# Designing a minibinder for a cytochrome c domain

How can a binder cover exposed hydrophobic side chains while also satisfying the polar backbone around them? That is the problem at this site on a cytochrome c domain-containing protein from Pseudomonadota, where loops leave backbone groups open to water. All structures and outcomes here are computed predictions, plausible but untested by experiment.

Target sequence: MKIFAVSRMAGMLLLGAAGACWAGEPDSQLLEKGKVLFTTEAVPACAICHALKDAGAVGEIGPDLDELKPDAERIKKVLHEGMGAMPSFADTLDEEAMDAIAAYVVHATGGGQ

Starting binder: SKEEQEKAFKETYAFLKEKLGKDFDEELFKKYFELPKDLPTSAKMAKAFEKGMLQIQKLLKATGNAKLAAKQMKAFYPVMEKAVAAQQ

This is the structural model for those sequences.
């Protein structure tokens, strides 16, 4: 937002602006959901098999996600279909959960660019 | 057999105690974790197994959720076996 509101700092009901902080960044609630799924609630949890520094994850069965830097499309495809020793999560995770994991991993690794 | 399972328990337990040292919560592992039938034989896969078990231990300590930790262990084992087989 490039608009400057220099004139009304005190009378600003900009308290609603906190609700507008959605405009540019991934939802922090979505990212937290993704982190909890990654470390804890997915079965198997992603952290058991994957390394990811932000999560404190040191798994070594699957690729190191900080090195791989997968984009969201790749993450969701593998979650849906599985790959090699990685199982499919299609029966246990809904789309919102898969979106949360993908958003978290992309955010944590800088994946997709 | 039961005798083979007990041997596998002792070997896996000794491995984890040696590798994890002070990070190893012996009572937690005895209470909640089923032992593998075979230890991984390659150094790389043995390290991957060690790291996976450490993560499950951390998860249980962080959540206090024994049922979840048991689910994680049960789900981890087939993945580990598949990964070992894929190295053949």
């Amino acid at each position: 937002m490039k608009i400057f509101a220099v004139s009304r700092m005190a009378g600003m009901l900009l308290l609603g602006a906190a609700g507008a902080c959605w405009a540019g960044e991934p939802d922090s609630q979505l990212l937290e959901k993704g982190k909890v799924l990654f470390t804890t609630e997915a079965v198997p949890a992603c952290a058991i098999c994957h390394a990811l520094k932000d999560a404190g994850a040191v798994g070594e069965i699957g690729p190191d996600l900080d090195e791989l830097k997968p984009d969201a499309e790749r993450i969701k495809k593998v979650l849906h279909e599985g790959m090699g020793a990685m199982p499919s999560f299609a029966d246990t995770l809904d789309e919102e959960a898969m979106d949360a994991i993908a958003a978290y991993v992309v955010h944590a690794t800088g994946g997709g660019q | 057999s039961k005798e083979e399972q007990e041997k596998a328990f002792k070997e896996t337990y000794a491995f984890l105690k040696e590798k994890l040292g002070k990070d190893f919560d012996e009572e937690l592992f005895k209470k909640y974790f089923e032992l593998p039938k075979d230890l991984p034989t390659s150094a790389k896969m043995a390290k991957a197994f060690e790291k996976g078990m450490l993560q499950i231990q951390k998860l249980l300590k962080a959540t206090g959720n024994a049922k979840l930790a048991a689910k994680q262990m049960k789900a981890f084992y087939p993945v580990m076996e598949k990964a070992v087989a894929a190295q053949q």

The binder meets the target through its third and fourth helices. Residues are the binder's unless labelled as the target's. Each mutant is compared with the parent, the best design so far, which stays unchanged unless a replacement is named.

## Q55R and L59V

Q: In helix 3, Q55 touches target A47, I48, A57 and V58 and hydrogen-bonds to the target's G56 backbone, while L59 meets target T40. What do Q to R at position 55 and L to V at position 59 do?

A: They are predicted to be harmless. R55 keeps the hydrogen bond and V59 still reaches target T40, which may be enough.

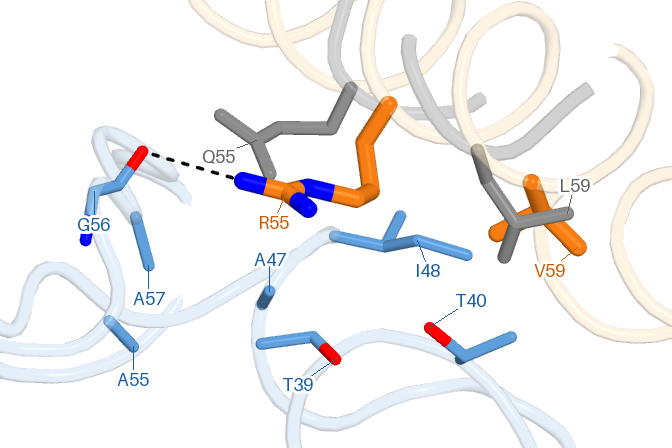
Q55R and L59V near target T40, I48 and G56, with old side chains gray, new ones orange and target residues blue. Dashes in these pictures mark polar contacts in a single prediction; some don't hold up in repeat predictions, and the text doesn't count them.

## K51D and G52K

Q: K51 lies against target V58 and E60, and G52 grazes target I48. What about K to D at position 51 with G to K at position 52?

A: Predicted affinity falls sharply, and no reliable pose emerges. Aspartate may repel target E60, or lysine may crowd target I48.

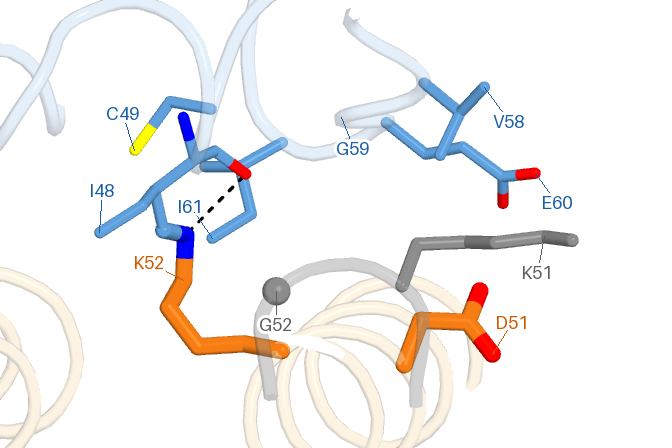
K51D and G52K beside target I48, V58 and E60.

## G52L and Q55I

Q: G52 and Q55 both border target I48. Does it welcome G to L at position 52 with Q to I at position 55?

A: The pair is computed to be very unfavorable. L52 meets target I48, but I56 loses it and I55 makes no hydrogen bond. Leucine may wedge the helix away.

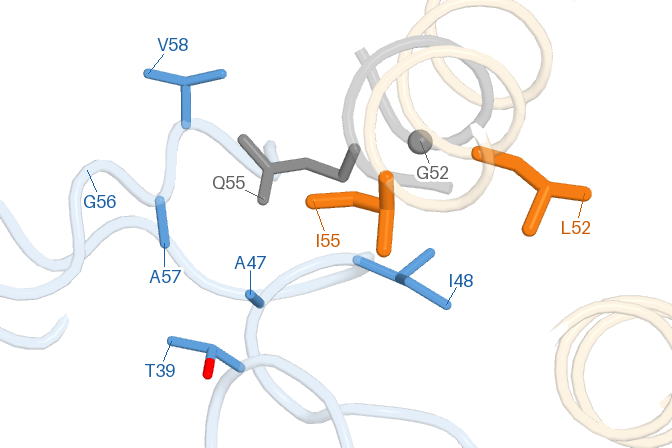
G52L and Q55I near target A47, I48 and V58.

## A14E and Q55L

Q: A14, in helix 1, has no steady target contact, whereas Q55 bonds to target backbone. What follows A to E at position 14 with Q to L at position 55?

A: This is predicted to impair binding. L55 touches target I48 and V58, but positions 55 and 58 both lose their bonds to target G56, the likely cost.

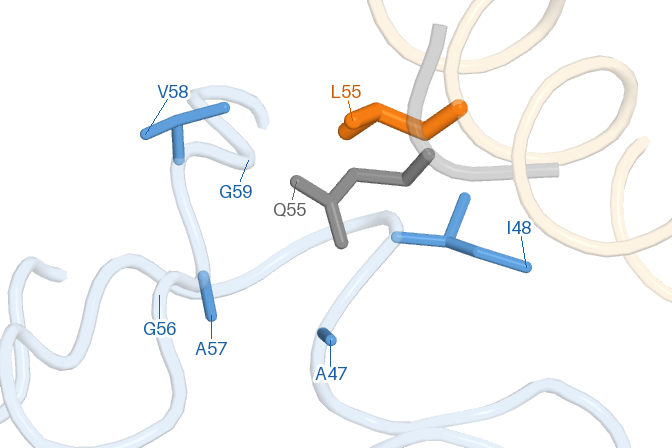
Q55L beside target I48, G56 and V58.

## I56V and Q72G

Q: I56 touches target I48, and Q72, in helix 4, hydrogen-bonds to the backbone of target T40, A42 and A45. How do I to V at position 56 and Q to G at position 72 fare?

A: They are predicted to be very harmful. The binder cannot be placed reliably, probably because glycine has no side chain to make those bonds.

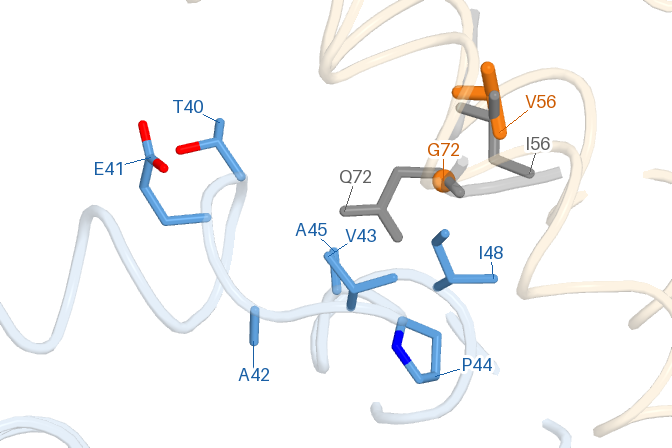
I56V and Q72G near target T40, A42, A45 and I48.

## Q72R and V79W

Q: Q72 also nestles against target V43 and P44, while V79 meets target A85 and P87. What about Q to R at position 72 with V to W at position 79?

A: Predicted affinity falls steeply, with no dependable pose. Either larger side chain might overfill its space.

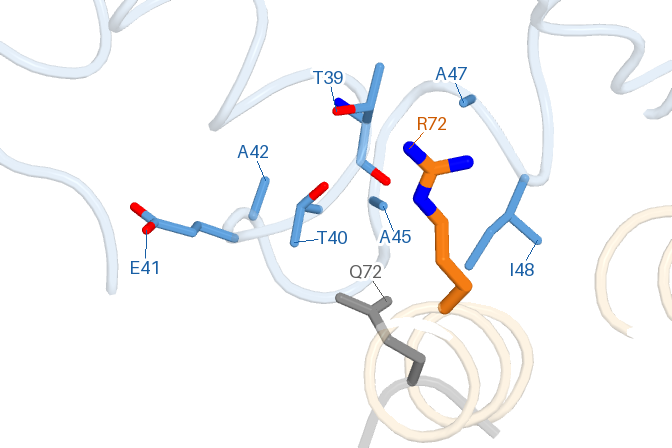
Q72R overlaid on the parent's pose, near target T40, A42 and A45.

## Q55I and Q72V

Q: Both glutamines touch target I48 and bond to target backbone. What comes of Q to I at position 55 with Q to V at position 72?

A: The mutations are predicted to impair binding severely. The pose is uncertain, plausibly because hydrocarbon side chains cannot replace an amide's hydrogen bonds.

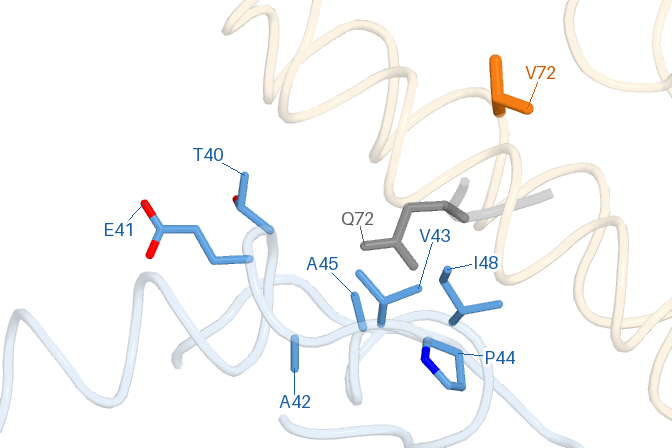
Q72V overlaid on the parent's pose, near target T40, A42 and A45.

## I56V and L59P

Q: I56 rests on target I48, and L59 on target T40. How does helix 3 take I to V at position 56 with L to P at position 59?

A: The result is computed to be strongly unfavorable. P59 still meets target T40, but V56 hardly reaches target I48. Proline, lacking a backbone NH, may also distort the helix.

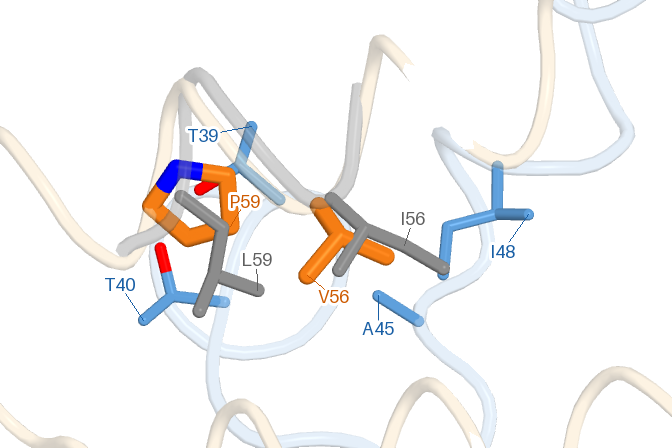
I56V and L59P beside target T40 and I48.

## Q55I and K58Y

Q: Q55 and K58 both bond to the target's G56 backbone. What happens with Q to I at position 55 and K to Y at position 58?

A: Predicted affinity falls. I55 touches target I48 and V58, while Y58 finds no steady partner. Losing both hydrogen bonds is again the likely cause.

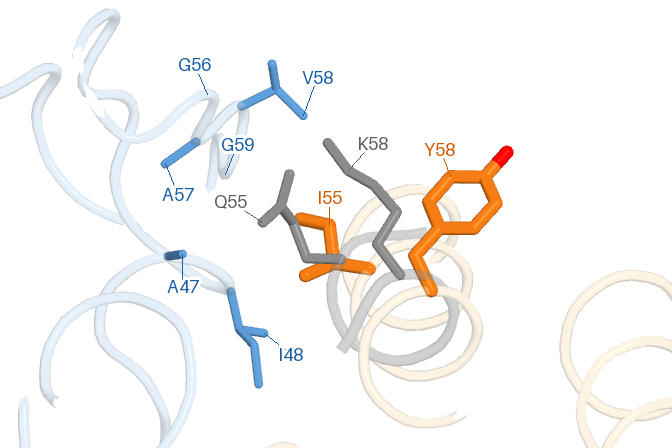
Q55I and K58Y near target I48, G56 and V58.

## K51H and K82N

Q: K51 contacts target V58 and E60, and K82, in helix 4, contacts target A85. What about K to H at position 51 with K to N at position 82?

A: The pair is computed to be neutral. Both positions keep their contacts, and H51 adds hydrogen bonds to target E60 and the target's V58 backbone. These may merely offset the lost positive charge.

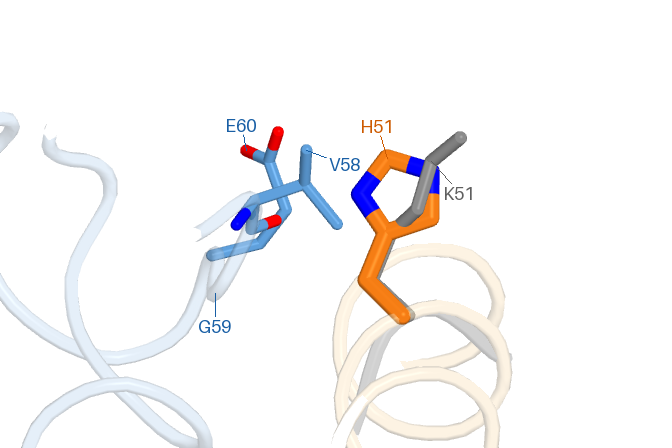
K51H beside target V58, G59 and E60.

## K51N and Q72T

Q: K51 touches target E60, while Q72 holds the backbone around target A42. What follows K to N at position 51 with Q to T at position 72?

A: This is predicted to be very harmful. The binder sits differently, and neither new residue keeps steady contact. Both may be too short for the original partners.

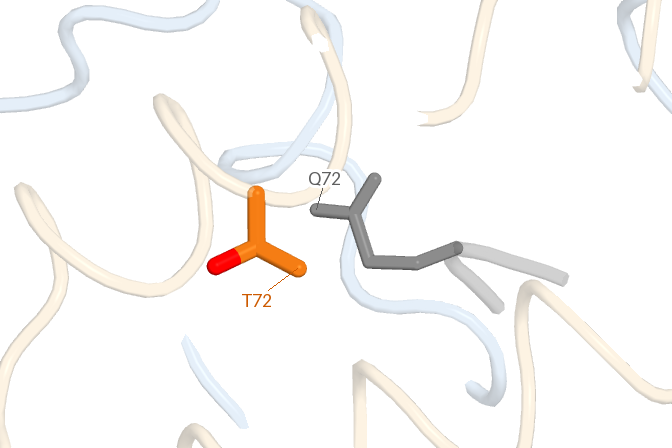
Q72T with the parent overlaid on the mutant's pose and no target residue near enough to draw.

## G52L and A75G

Q: G52 skims target I48, and A75 sits against target V43 and P44. How do G to L at position 52 and A to G at position 75 fare?

A: Predicted affinity falls greatly, and no trustworthy pose is found. Leucine may crowd the interface, while glycine removes a contacting methyl group and may loosen helix 4.

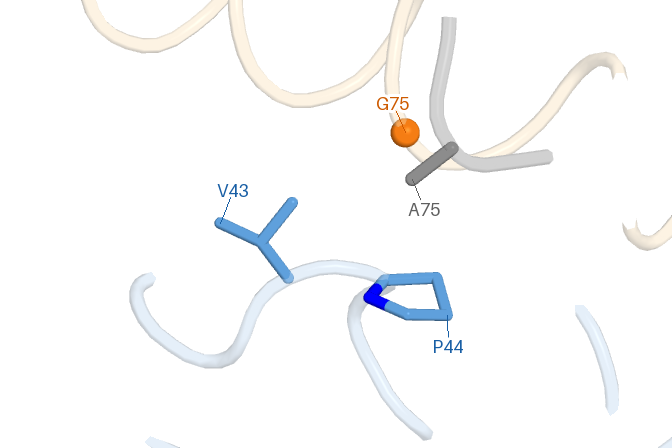
A75G beside target V43 and P44.

## T12A and Q55E

Q: T12, in helix 1, lacks steady target contact, and Q55 bonds to target G56. What do T to A at position 12 and Q to E at position 55 do?

A: They are predicted to improve binding, and this mutant becomes the parent. E55 keeps glutamine's packing partners but bonds to the target's V58 backbone instead. A carboxylate may suit a backbone NH there, though A12 could also contribute.

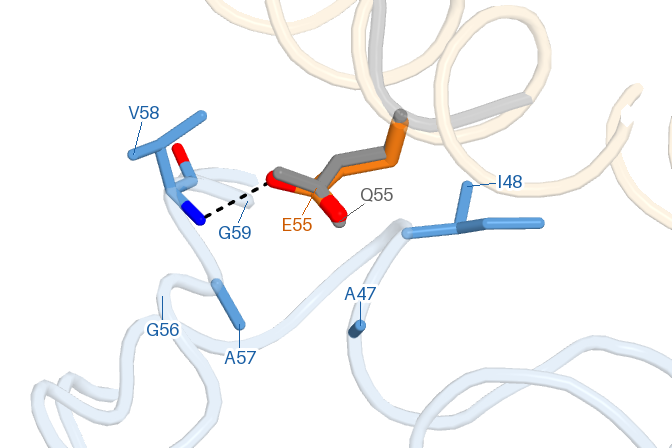
Q55E near target A47, I48, A57 and V58.

## K47N and F76K

Q: K47, in helix 3, touches target E60, and F76 covers target I48 and I61. What about K to N at position 47 with F to K at position 76?

A: The mutations are computed to be highly unfavorable, leaving no reliable pose. Burying a charge against two isoleucines is probably costly.

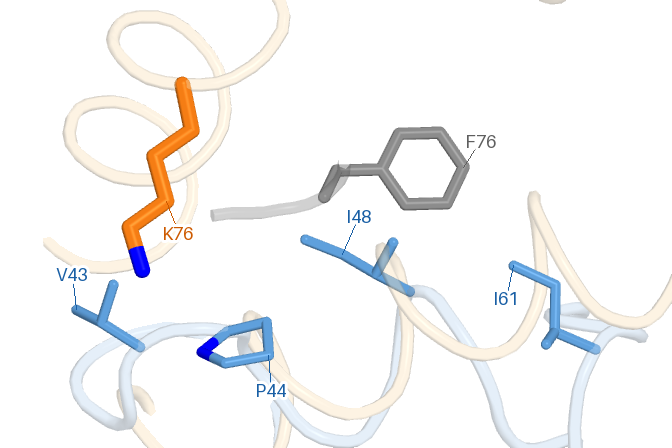
F76K overlaid on the parent's pose, near target I48 and I61.

## Q5F and D38Q

Q: Neither Q5, in helix 1, nor D38, in helix 2, steadily touches the target. What comes of Q to F at position 5 with D to Q at position 38?

A: Predicted affinity rises, and both mutations join the parent. Neither new residue makes steady contact. L68 regains target T40 and K71 eases off target V43, but these shifts do not explain the gain.

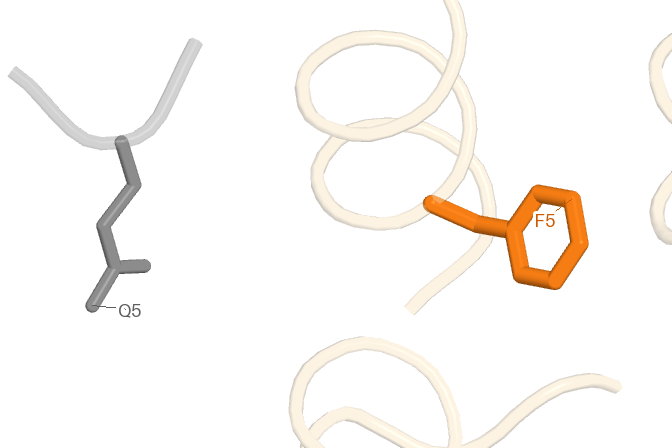
Q5F with the parent overlaid on the mutant's pose and no target residue near enough to draw.

## G52W and K71I

Q: G52 brushes target I48, and K71 now only grazes target V43. What follows G to W at position 52 with K to I at position 71?

A: This is predicted to impair binding greatly. I71 settles against target V43, but W52 scarcely engages target I48, and A48 and I56 lose their contacts. Bulk at position 52 may hold helix 3 away.

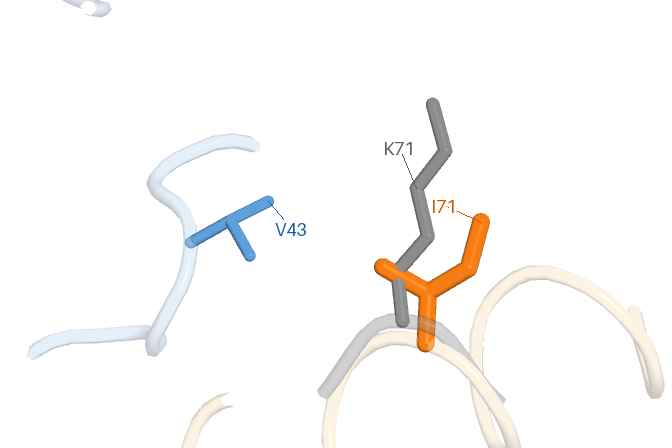
K71I beside target V43.

## A43P and K71A

Q: A43, in helix 3, has no steady target contact, and K71 skims target V43. How do A to P at position 43 and K to A at position 71 fare?

A: They are predicted to be very harmful. Contacts at both positions hardly change, although A83 loses target I61. That explains little, but proline may disturb the helix.

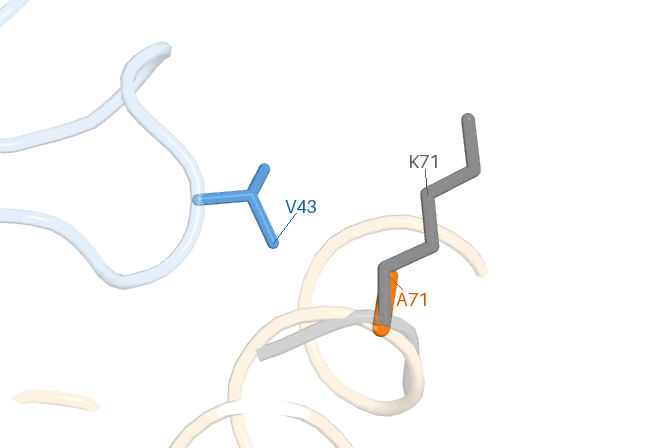
K71A beside target V43.

## K51H and G52Y

Q: K51 lies along target V58 and E60, with G52 just reaching target I48. What about K to H at position 51 with G to Y at position 52?

A: Predicted affinity falls sharply. H51 again forms its hydrogen bonds and Y52 meets target I48, but A48, I56 and L68 lose contacts. Since H51 appears in an earlier neutral mutant, tyrosine is the likelier cause.

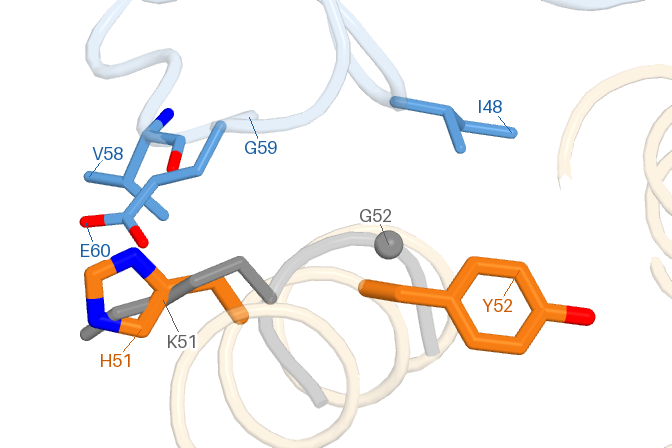
K51H and G52Y near target I48, V58 and E60.

## What this target wants

The best design overall: SKEEFEKAFKEAYAFLKEKLGKDFDEELFKKYFELPKQLPTSAKMAKAFEKGMLEIQKLLKATGNAKLAAKQMKAFYPVMEKAVAAQQ

It carries Q to F at position 5, T to A at position 12, D to Q at position 38 and Q to E at position 55. It is predicted to bind far better than the start, with a confidently modelled interface.

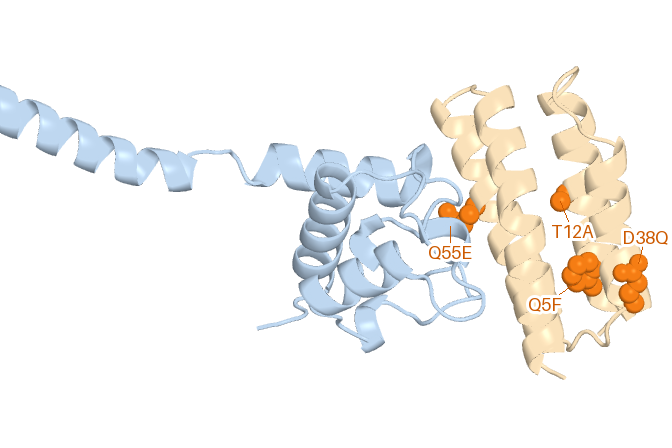
The final complex, with the target pale blue, the binder pale orange and mutated side chains as orange spheres.

The predictions favor hydrophobic packing flanked by hydrogen bonds to target backbone. A48, I56, F76, M80 and A83 together cover target I48 and I61, while A75 and V79 meet neighboring loops. Glutamine at position 72, glutamate at 55 and lysine at 58 supply the hydrogen bonds, and lysine or histidine suits position 51 beside target E60.

Because every mutant pairs two mutations, individual preferences remain inferences. Still, the predictions favor keeping G52 and Q72, and avoiding hydrocarbon side chains at position 55, an acid at 51, a charge at 76 and proline in helix 3.